# Mutating a helical minibinder against a HigA family antidote protein

The starting design is an 88-residue minibinder that lays its second and third helices across a mostly helical, arginine-rich face of its target, an addiction module antidote protein of the HigA family. Every structure and binding effect here comes from computation, and none has been measured.

Target sequence: MMNPPHPGSLLRRRIVPALGLNVTEFSKKLGMSRAAVSRVLHEHAAISPDLAVKLEHGGIGNAKHWLTMQANYELWHAEHKEQNHIERFAAV

Starting binder: NKEKLKEYREFLEKSYRFMIRMEARFAGLKSEEEKEAVKKIVRKVREKNLKRFDEILKFAEKEEGEEGEKLFDLVEEVLDMMLDIEEQ

Co-folded model of the target and the binder:
């Protein structure tokens, strides 16, 4: 899998500008603090389930898809960092 | 609060000047290898300072008035500059 972008990047580069909003206005419409929204937009925090639902209710994608993008980002980084060896468990 | 405000502003101004230099360096590069090296430098600096940026965001959120708004705008600008390069 290629290095997937953090879904906050899609919000920052494409969606928030397309809405014609700044971070303060976007945060207000979501009912979230500016700091919390900024952390997501700048890839310092994950898109939470709560935020994913808020985005869907606002007509911006669907909640499951937002969470899937976040999981793909986190999985790629976990796969590409140094990991200890783990023997296969017994077949289940 | 005044000492923390000064400390945070100085950190962000230093980061801003660093980013001005990185933008100028990036604009002059021709090879993708050199461009990638600049992206990695910027990413490392942003990730190394993650906690500091978060502290500043939280402080700016609680700081009432014009100084809090200026600080919030500055941290947003610095982070946007970093990510704009990293995503080239």
């Amino acid at each position: 899998m290629m290095n997937p972008p953090h879904p906050g990047s899609l919000l920052r580069r494409r969606i928030v500008p397309a809405l014609g909003l700044n971070v303060t206005e976007f945060s207000k419409k979501l009912g979230m603090s500016r700091a919390a929204v900024s952390r997501v937009l700048h890839e310092h925090a994950a898109i939470s389930p709560d935020l994913a639902v808020k985005l869907e209710h606002g007509g911006i994608g669907n909640a499951k898809h937002w969470l899937t993008m976040q999981a793909n980002y986190e999985l790629w980084h976990a796969e590409h960092k140094e990991q200890n060896h783990i023997e296969r468990f017994a077949a289940v | 609060n005044k000492e923390k405000l000064k400390e945070y502003r100085e950190f962000l101004e230093k980061s801003y000047r660093f980013m001005i230099r990185m933008e100028a360096r990036f604009a002059g590069l021709k090879s993708e290898e050199e461009k990638e090296a600049v992206k990695k430098i910027v990413r490392k600096v942003r990730e190394k300072n993650l906690k500091r940026f978060d502290e500043i965001l939280k402080f700016a959120e609680k700081e009432e008035g014009e100084e809090g708004e200026k600080l919030f705008d500055l941290v947003e600008e610095v982070l946007d500059m970093m990510l704009d390069i990293e995503e080239q």

On binder helix 2, R46, L50 and F53 gather around the target's loop residue H44, while D54, L57 and E61 meet target R39, S38 and A35, respectively. On helix 3, E69 and F72 lie against target R34, and E76 hydrogen-bonds to target S38. Further along, L79, D80, L83 and D84 cover the target's H42 and R12, and E87 reaches its S9, R12 and R13.

Mutant 1. D54Q and D84Q neutralize aspartates on helices 2 and 3 that form salt bridges with target R39 and R12, respectively. Relative to the starting design, the pair is predicted to be very detrimental to binding. No reliable docked arrangement emerges. Glutamine can hydrogen-bond to arginine but cannot balance its charge, which probably matters at one or both sites.

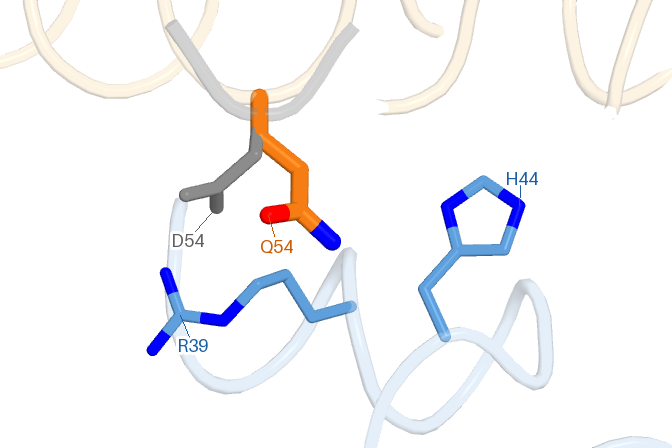
D54Q beside target R39 and H44, with the old side chain in gray, the new one in orange and target residues in blue. Dashes in these pictures mark polar contacts in a single prediction; a bond that most other predictions lack is treated as absent in the text.

Mutant 2. L57K puts a charge on helix 2 where leucine rests against target S38, and D80N alters the helix 3 aspartate that pairs with target R12 and hydrogen-bonds to H42. Computationally, this binder compares very unfavorably with the starting design, and its position on the target is uncertain. Adding a positive charge while removing a negative one plausibly suits this basic surface poorly.

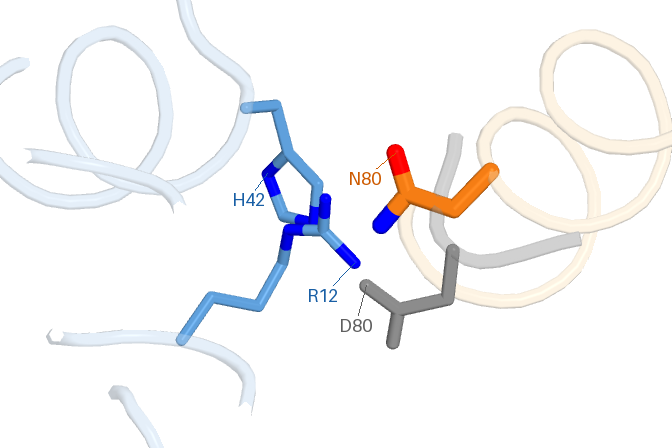
D80N with target R12 and H42.

Mutant 3. L79S and D80Q change neighbors on helix 3 that both touch target H42, with D80 also bridging to target R12. The predicted affinity trails that of the starting design by a wide margin. There is no trustworthy pose to inspect, but serine would offer the histidine little nonpolar surface, and glutamine would give up the ion pair. Either could be responsible.

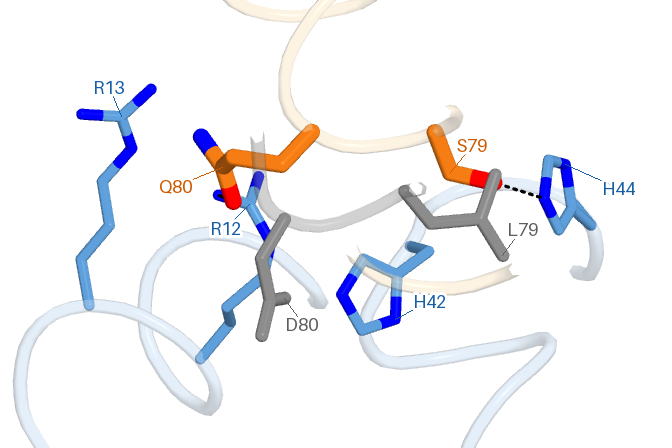
L79S and D80Q with target R12, R13, H42 and H44.

Mutant 4. E61D shortens the helix 2 glutamate that hydrogen-bonds to the backbone of target A35. The computed result is much tighter binding, and this becomes the best design so far. D61 sits against target R34 and A35 and forms a salt bridge with R34. With one methylene fewer, the carboxylate seems well placed to meet the arginine in this background.

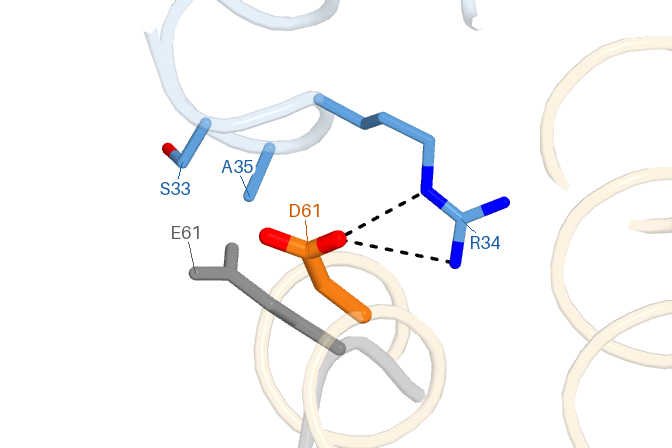
E61D with target S33, R34 and A35.

Mutant 5. K58I replaces a helix 2 lysine that only grazes target A35, and D61E turns the aspartate paired with target R34 back into glutamate. The modelled hold on the target is stronger than in mutant 4, so both mutations are carried forward. E61 hydrogen-bonds to the backbone of target R34 and A35, and binder F53, F72 and E76 gain packing against target H44, S38 and H42, respectively. This design differs from the start only by K58I, so that mutation accounts for the gain over the start. Yet I58 hardly contacts the target either. Removing a positive charge near the target's arginines may be what helps.

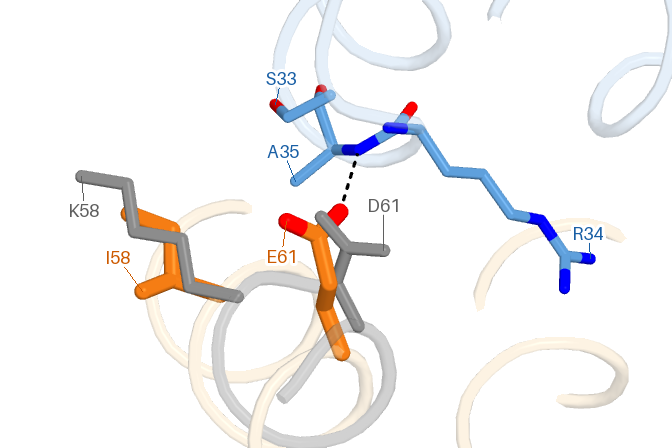
D61E and K58I with target S33, R34 and A35.

Mutant 6. E61L removes the carboxylate that bonds to the backbone of target R34 and A35, and F72M replaces the helix 3 ring lying over target R34, A35 and S38. The calculations indicate that the pair strongly disfavors complex formation compared with mutant 5, and they give no dependable pose. Leucine's side chain cannot hydrogen-bond and methionine lacks a broad, rigid face, so this patch may lose support from both helices.

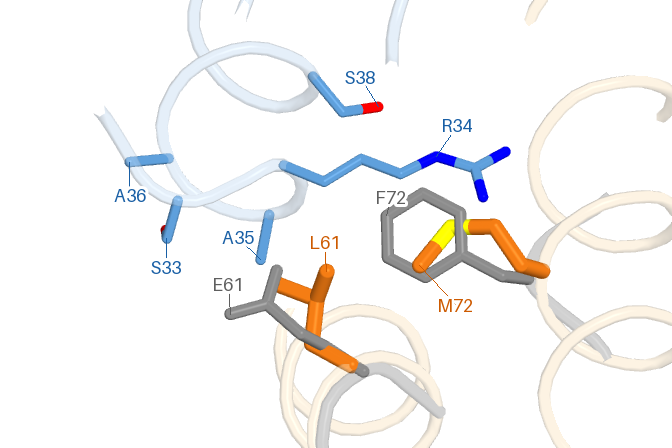
E61L and F72M, laid onto the earlier design's pose, with target S33, R34, A35, A36 and S38.

Mutant 7. F72Y adds a hydroxyl to that same ring, while E76L replaces a helix 3 glutamate that pairs with target R34, hydrogen-bonds to S38 and touches H42. The combination is expected to be highly detrimental to binding relative to the best design so far. The binder cannot be placed with confidence. Lost polar contacts or a poorly accommodated hydroxyl could each explain this.

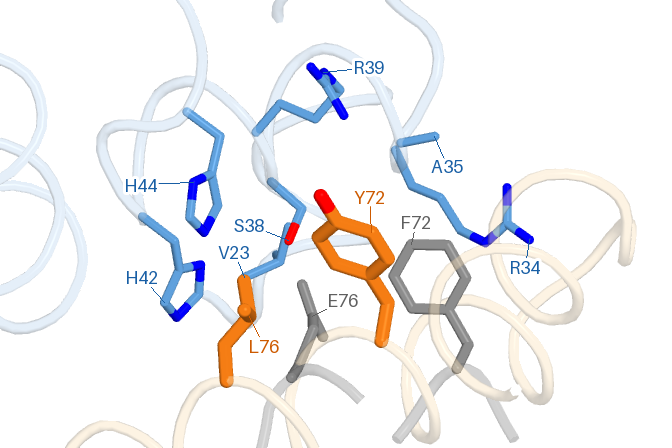
E76L and F72Y among target V23, R34, A35, S38 and H42.

Mutant 8. On helix 3, E69Q neutralizes a salt-bridge partner of target R34, and L79H replaces the leucine nestled against target H42 and H44. In the calculations, this binder fares far worse than the best design so far and finds no convincing docked position. A polar ring may fit badly against the histidines, though the lost charge could also contribute.

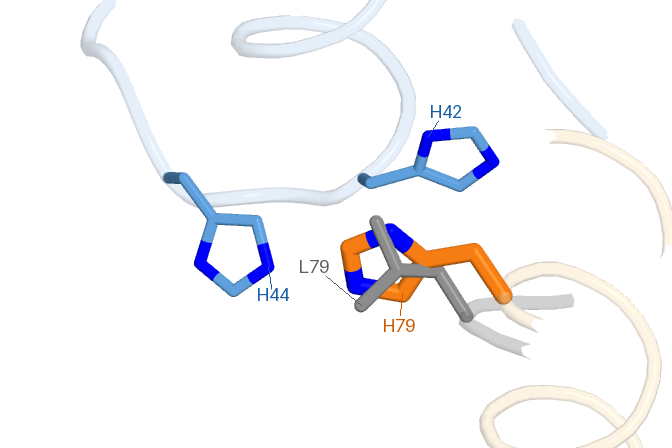
L79H with target H42 and H44.

Mutant 9. E76V removes the glutamate contacting target R34, S38 and H42. E87H, near the end of helix 3, replaces one that hydrogen-bonds to target S9 and pairs with R12 and R13, close to the like charge of target E43. The predicted affinity falls far below that of the best design so far. V76 keeps only the packing against H42, and H87 hydrogen-bonds to E43. Binder E61 trades its bond to the backbone of target R34 for a salt bridge, while binder F53 and D54 lose contacts with target H44. The damage may thus include a loosening of helix 2.

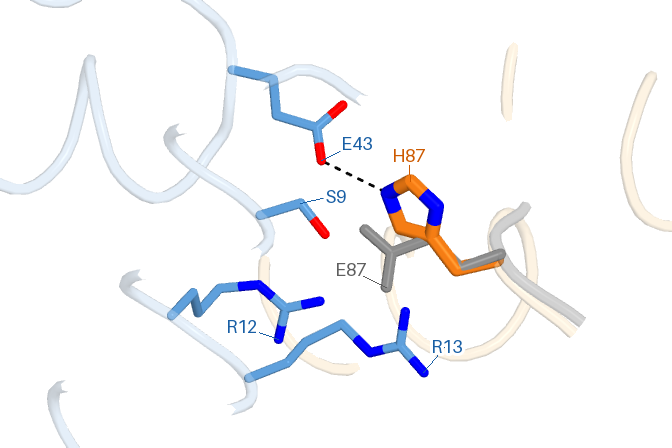
E87H with target S9, R12, R13 and E43.

Mutant 10. E87D shortens the glutamate that reaches target S9, R12 and R13. Computed binding is weaker than for the best design so far. D87 keeps the salt bridges and stays near target E43, but the hydrogen bond to S9 is gone. Binder D54 and E61 also lose some contacts, so perhaps the binder shifts to let the shorter acid reach the arginines.

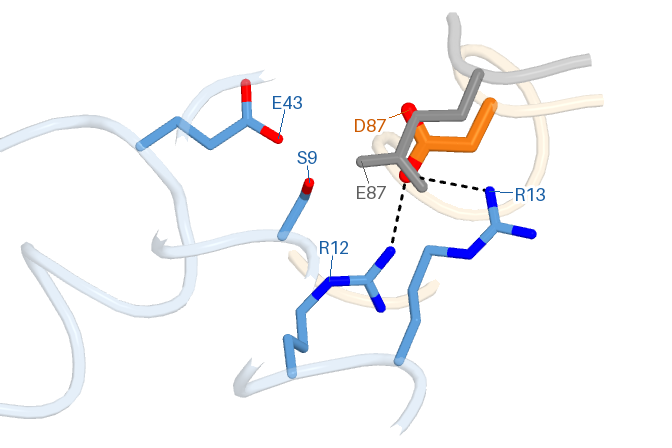
E87D with target S9, R12, R13 and E43.

Mutant 11. I20K changes a helix 1 residue with no persistent target contact, and L50K changes a helix 2 leucine that leans on target H44. The predicted hold on the target is stronger, and this replaces mutant 5 as the best design so far. K50 still lies against H44 and adds a hydrogen bond to its backbone, despite approaching the positive charge of target R39. Lysine's long nonpolar stem and polar tip make it a plausible source of the gain. K20 makes no lasting contact, but an indirect contribution cannot be excluded.

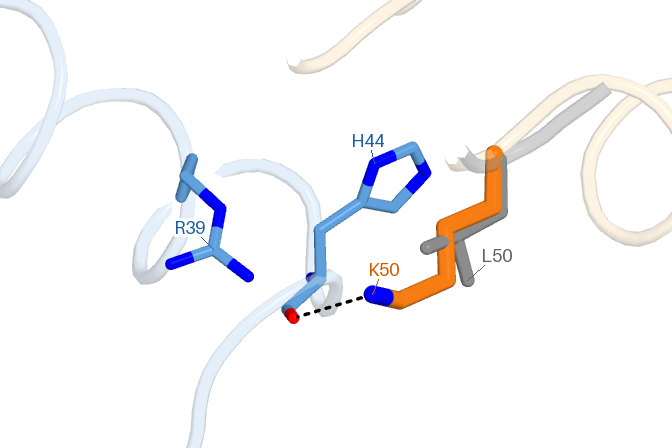
L50K with target R39 and H44.

Mutant 12. E61Y puts a bulky ring where glutamate bonds to the backbone of target R34 and A35, and E76M removes the acid contacting target V23, R34, S38 and H42. According to the calculations, the pair strongly disfavors complex formation relative to mutant 11. No well-defined complex results, possibly because so much negative charge and hydrogen bonding disappears around R34.

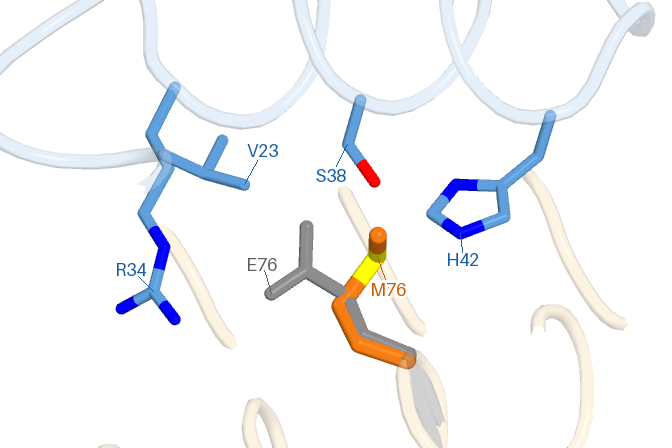
E76M, laid onto the earlier design's pose, with target V23, R34, S38 and H42.

Mutant 13. E76V and E87H return, now in the design carrying K20 and K50, again replacing the acids that pair with target R34 and with R12 and R13. The predicted affinity roughly equals that of the best design so far, and the mutations are not kept. V76 touches target H42, while H87 rests on target R13 and hydrogen-bonds to E43. Unlike in mutant 9, no contacts with target H44 are lost, which suggests that a better-secured helix 2 makes these acids easier to spare.

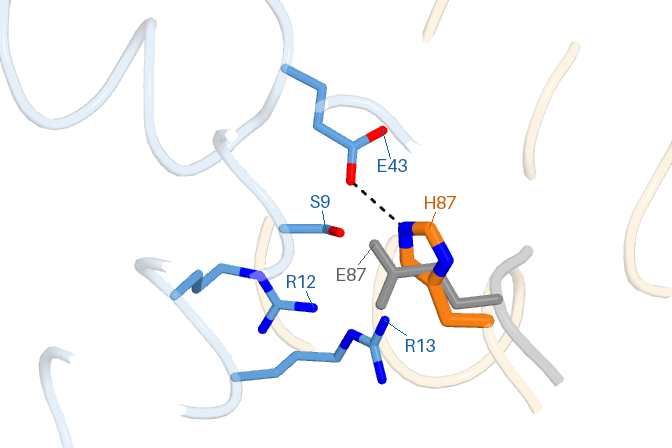
E87H with target S9, R12, R13 and E43.

Mutant 14. F72L and L79V shrink hydrophobic residues on helix 3, the first covering target R34, A35 and S38 and the second touching target H42. Relative to the best design so far, they are predicted to harm binding severely. L72 reaches only R34, although V79 still meets H42. Binder R46 and K50 also lose their hydrogen bonds to target H44, so the smaller side chains probably let the binder settle differently.

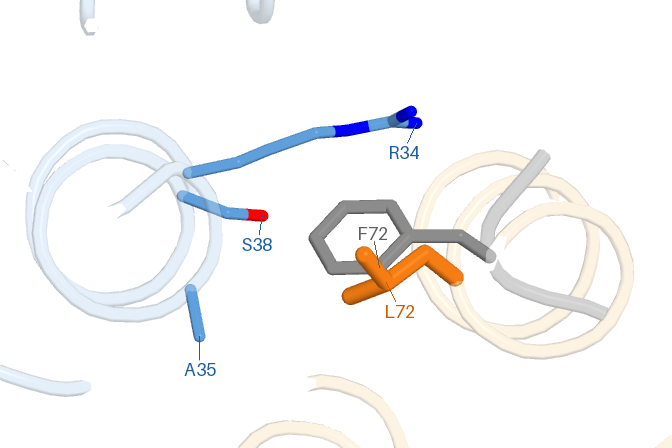
F72L with target R34, A35 and S38.

Mutant 15. On helix 2, I58E replaces the isoleucine that skims target A35, and E61D shortens the glutamate bonded to the backbone of target R34 and A35. Computationally, this mutant binds comparably to the best design so far, which stays in place. E58 and D61 form salt bridges with target R39 and R34, respectively, but binder D54 loses its own with R39. The binder appears to exchange interactions without a net gain.

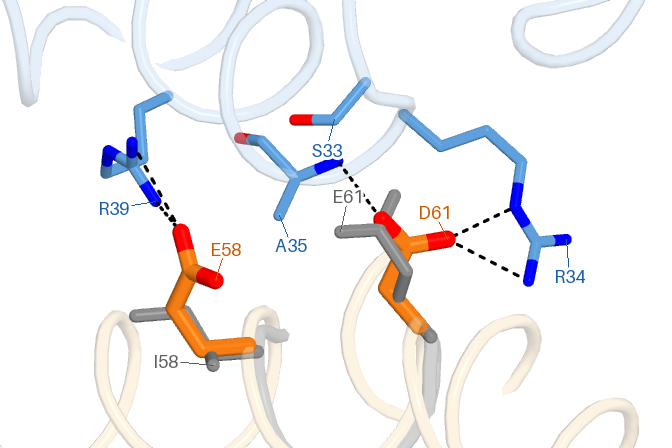
E61D and I58E with target S33, R34, A35 and R39.

Mutant 16. E69D shortens an acid paired with target R34, and F72W enlarges the ring over target R34, A35 and S38. Computed binding is essentially unaltered from the best design so far, and neither mutation is kept. W72 covers the same residues, while D69 has no stable contact and binder D73 and E76 lose their salt bridges to R34. Either those bridges are dispensable here or the larger ring makes up for them.

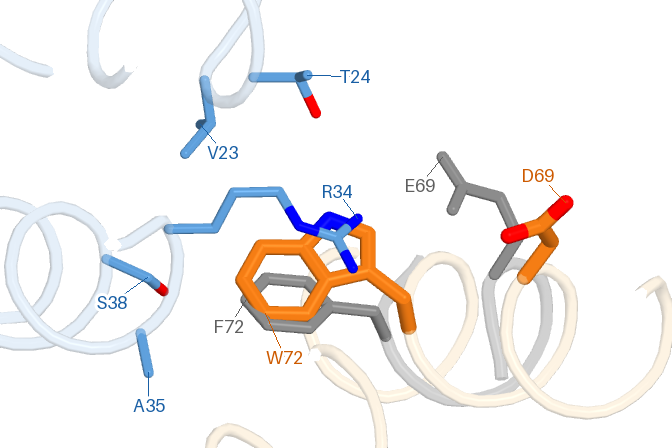
F72W and E69D with target V23, T24, R34, A35 and S38.

Mutant 17. E61D again shortens the glutamate at the backbone of target R34 and A35, this time with E87L, which removes the acid facing target S9, R12 and R13. The modelled hold on the target is about unchanged, so the best design so far stands. D61 pairs with R34 and keeps a bond to the A35 backbone, while L87 simply lies against R13. A gain at 61, or relief of repulsion from target E43, may offset the lost polar contacts.

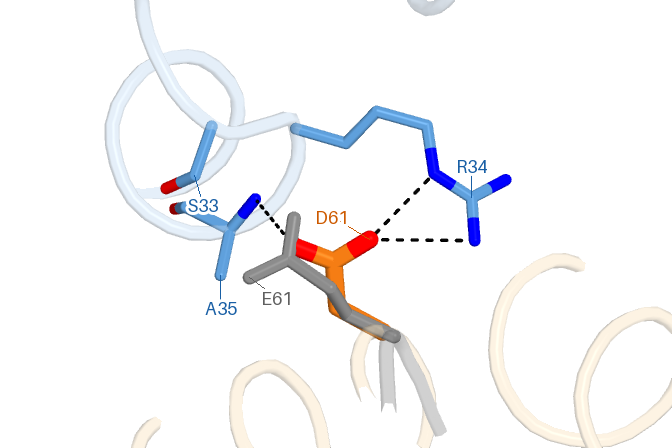
E61D with target S33, R34 and A35.

Mutant 18. L57V and F72I put beta-branched side chains in place of the leucine on target S38 and the ring over target R34, A35 and S38. The calculations indicate that complex formation is much less favorable than for the best design so far. V57 touches A35 instead, I72 contacts only R34, and binder R46 and D54 lose contacts with target H44. As in mutant 14, reduced bulk probably unsettles the fit.

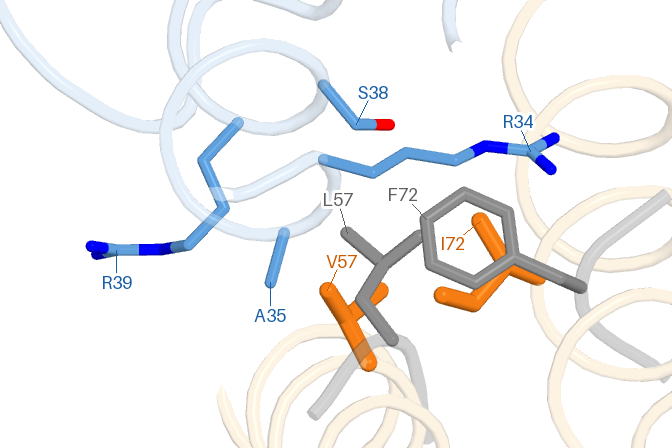
F72I and L57V with target R34, A35, S38 and R39.

The best design overall is mutant 11. It differs from the start by I20K, L50K and K58I, has a confidently modelled interface, and is predicted to bind far better.

Final binder: NKEKLKEYREFLEKSYRFMKRMEARFAGLKSEEEKEAVKKIVRKVREKNKKRFDEILIFAEKEEGEEGEKLFDLVEEVLDMMLDIEEQ

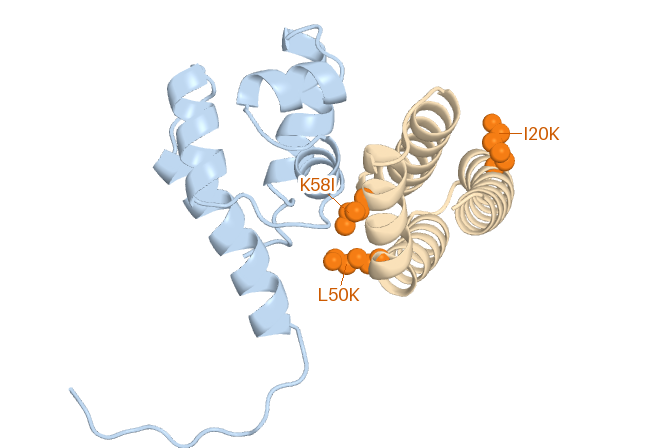
The whole final complex, with the target in pale blue, the binder in pale orange and the side chains that differ from the start as orange spheres.

Against this target, the predictions favor a well-filled hydrophobic center bordered by acids that meet the arginines. The center is binder L57, F72 and L79, with L83 alongside. Position 72 appears to want a large aromatic ring, either phenylalanine or tryptophan. Mutants with leucine, isoleucine, methionine or tyrosine there fare badly, as do those with smaller or polar residues at 57 or 79, although each carries a second mutation that may share the blame.

Among the binder's acids, the predictions favor keeping D54 opposite target R39, D80 and D84 opposite target R12, and either glutamate or aspartate at 61 beside target R34 and A35. Glutamate is the safer choice at 76 and 87, though both can be replaced in some combinations once K20 and K50 are present, and it is preferred over aspartate at 87. On helix 2, isoleucine is favored over lysine at 58, while lysine at 50, tested only together with K20, appears useful because it reaches the backbone of target H44. The main things to avoid are thinning the central packing and stripping charge from the acids at 54, 61, 80 and 84.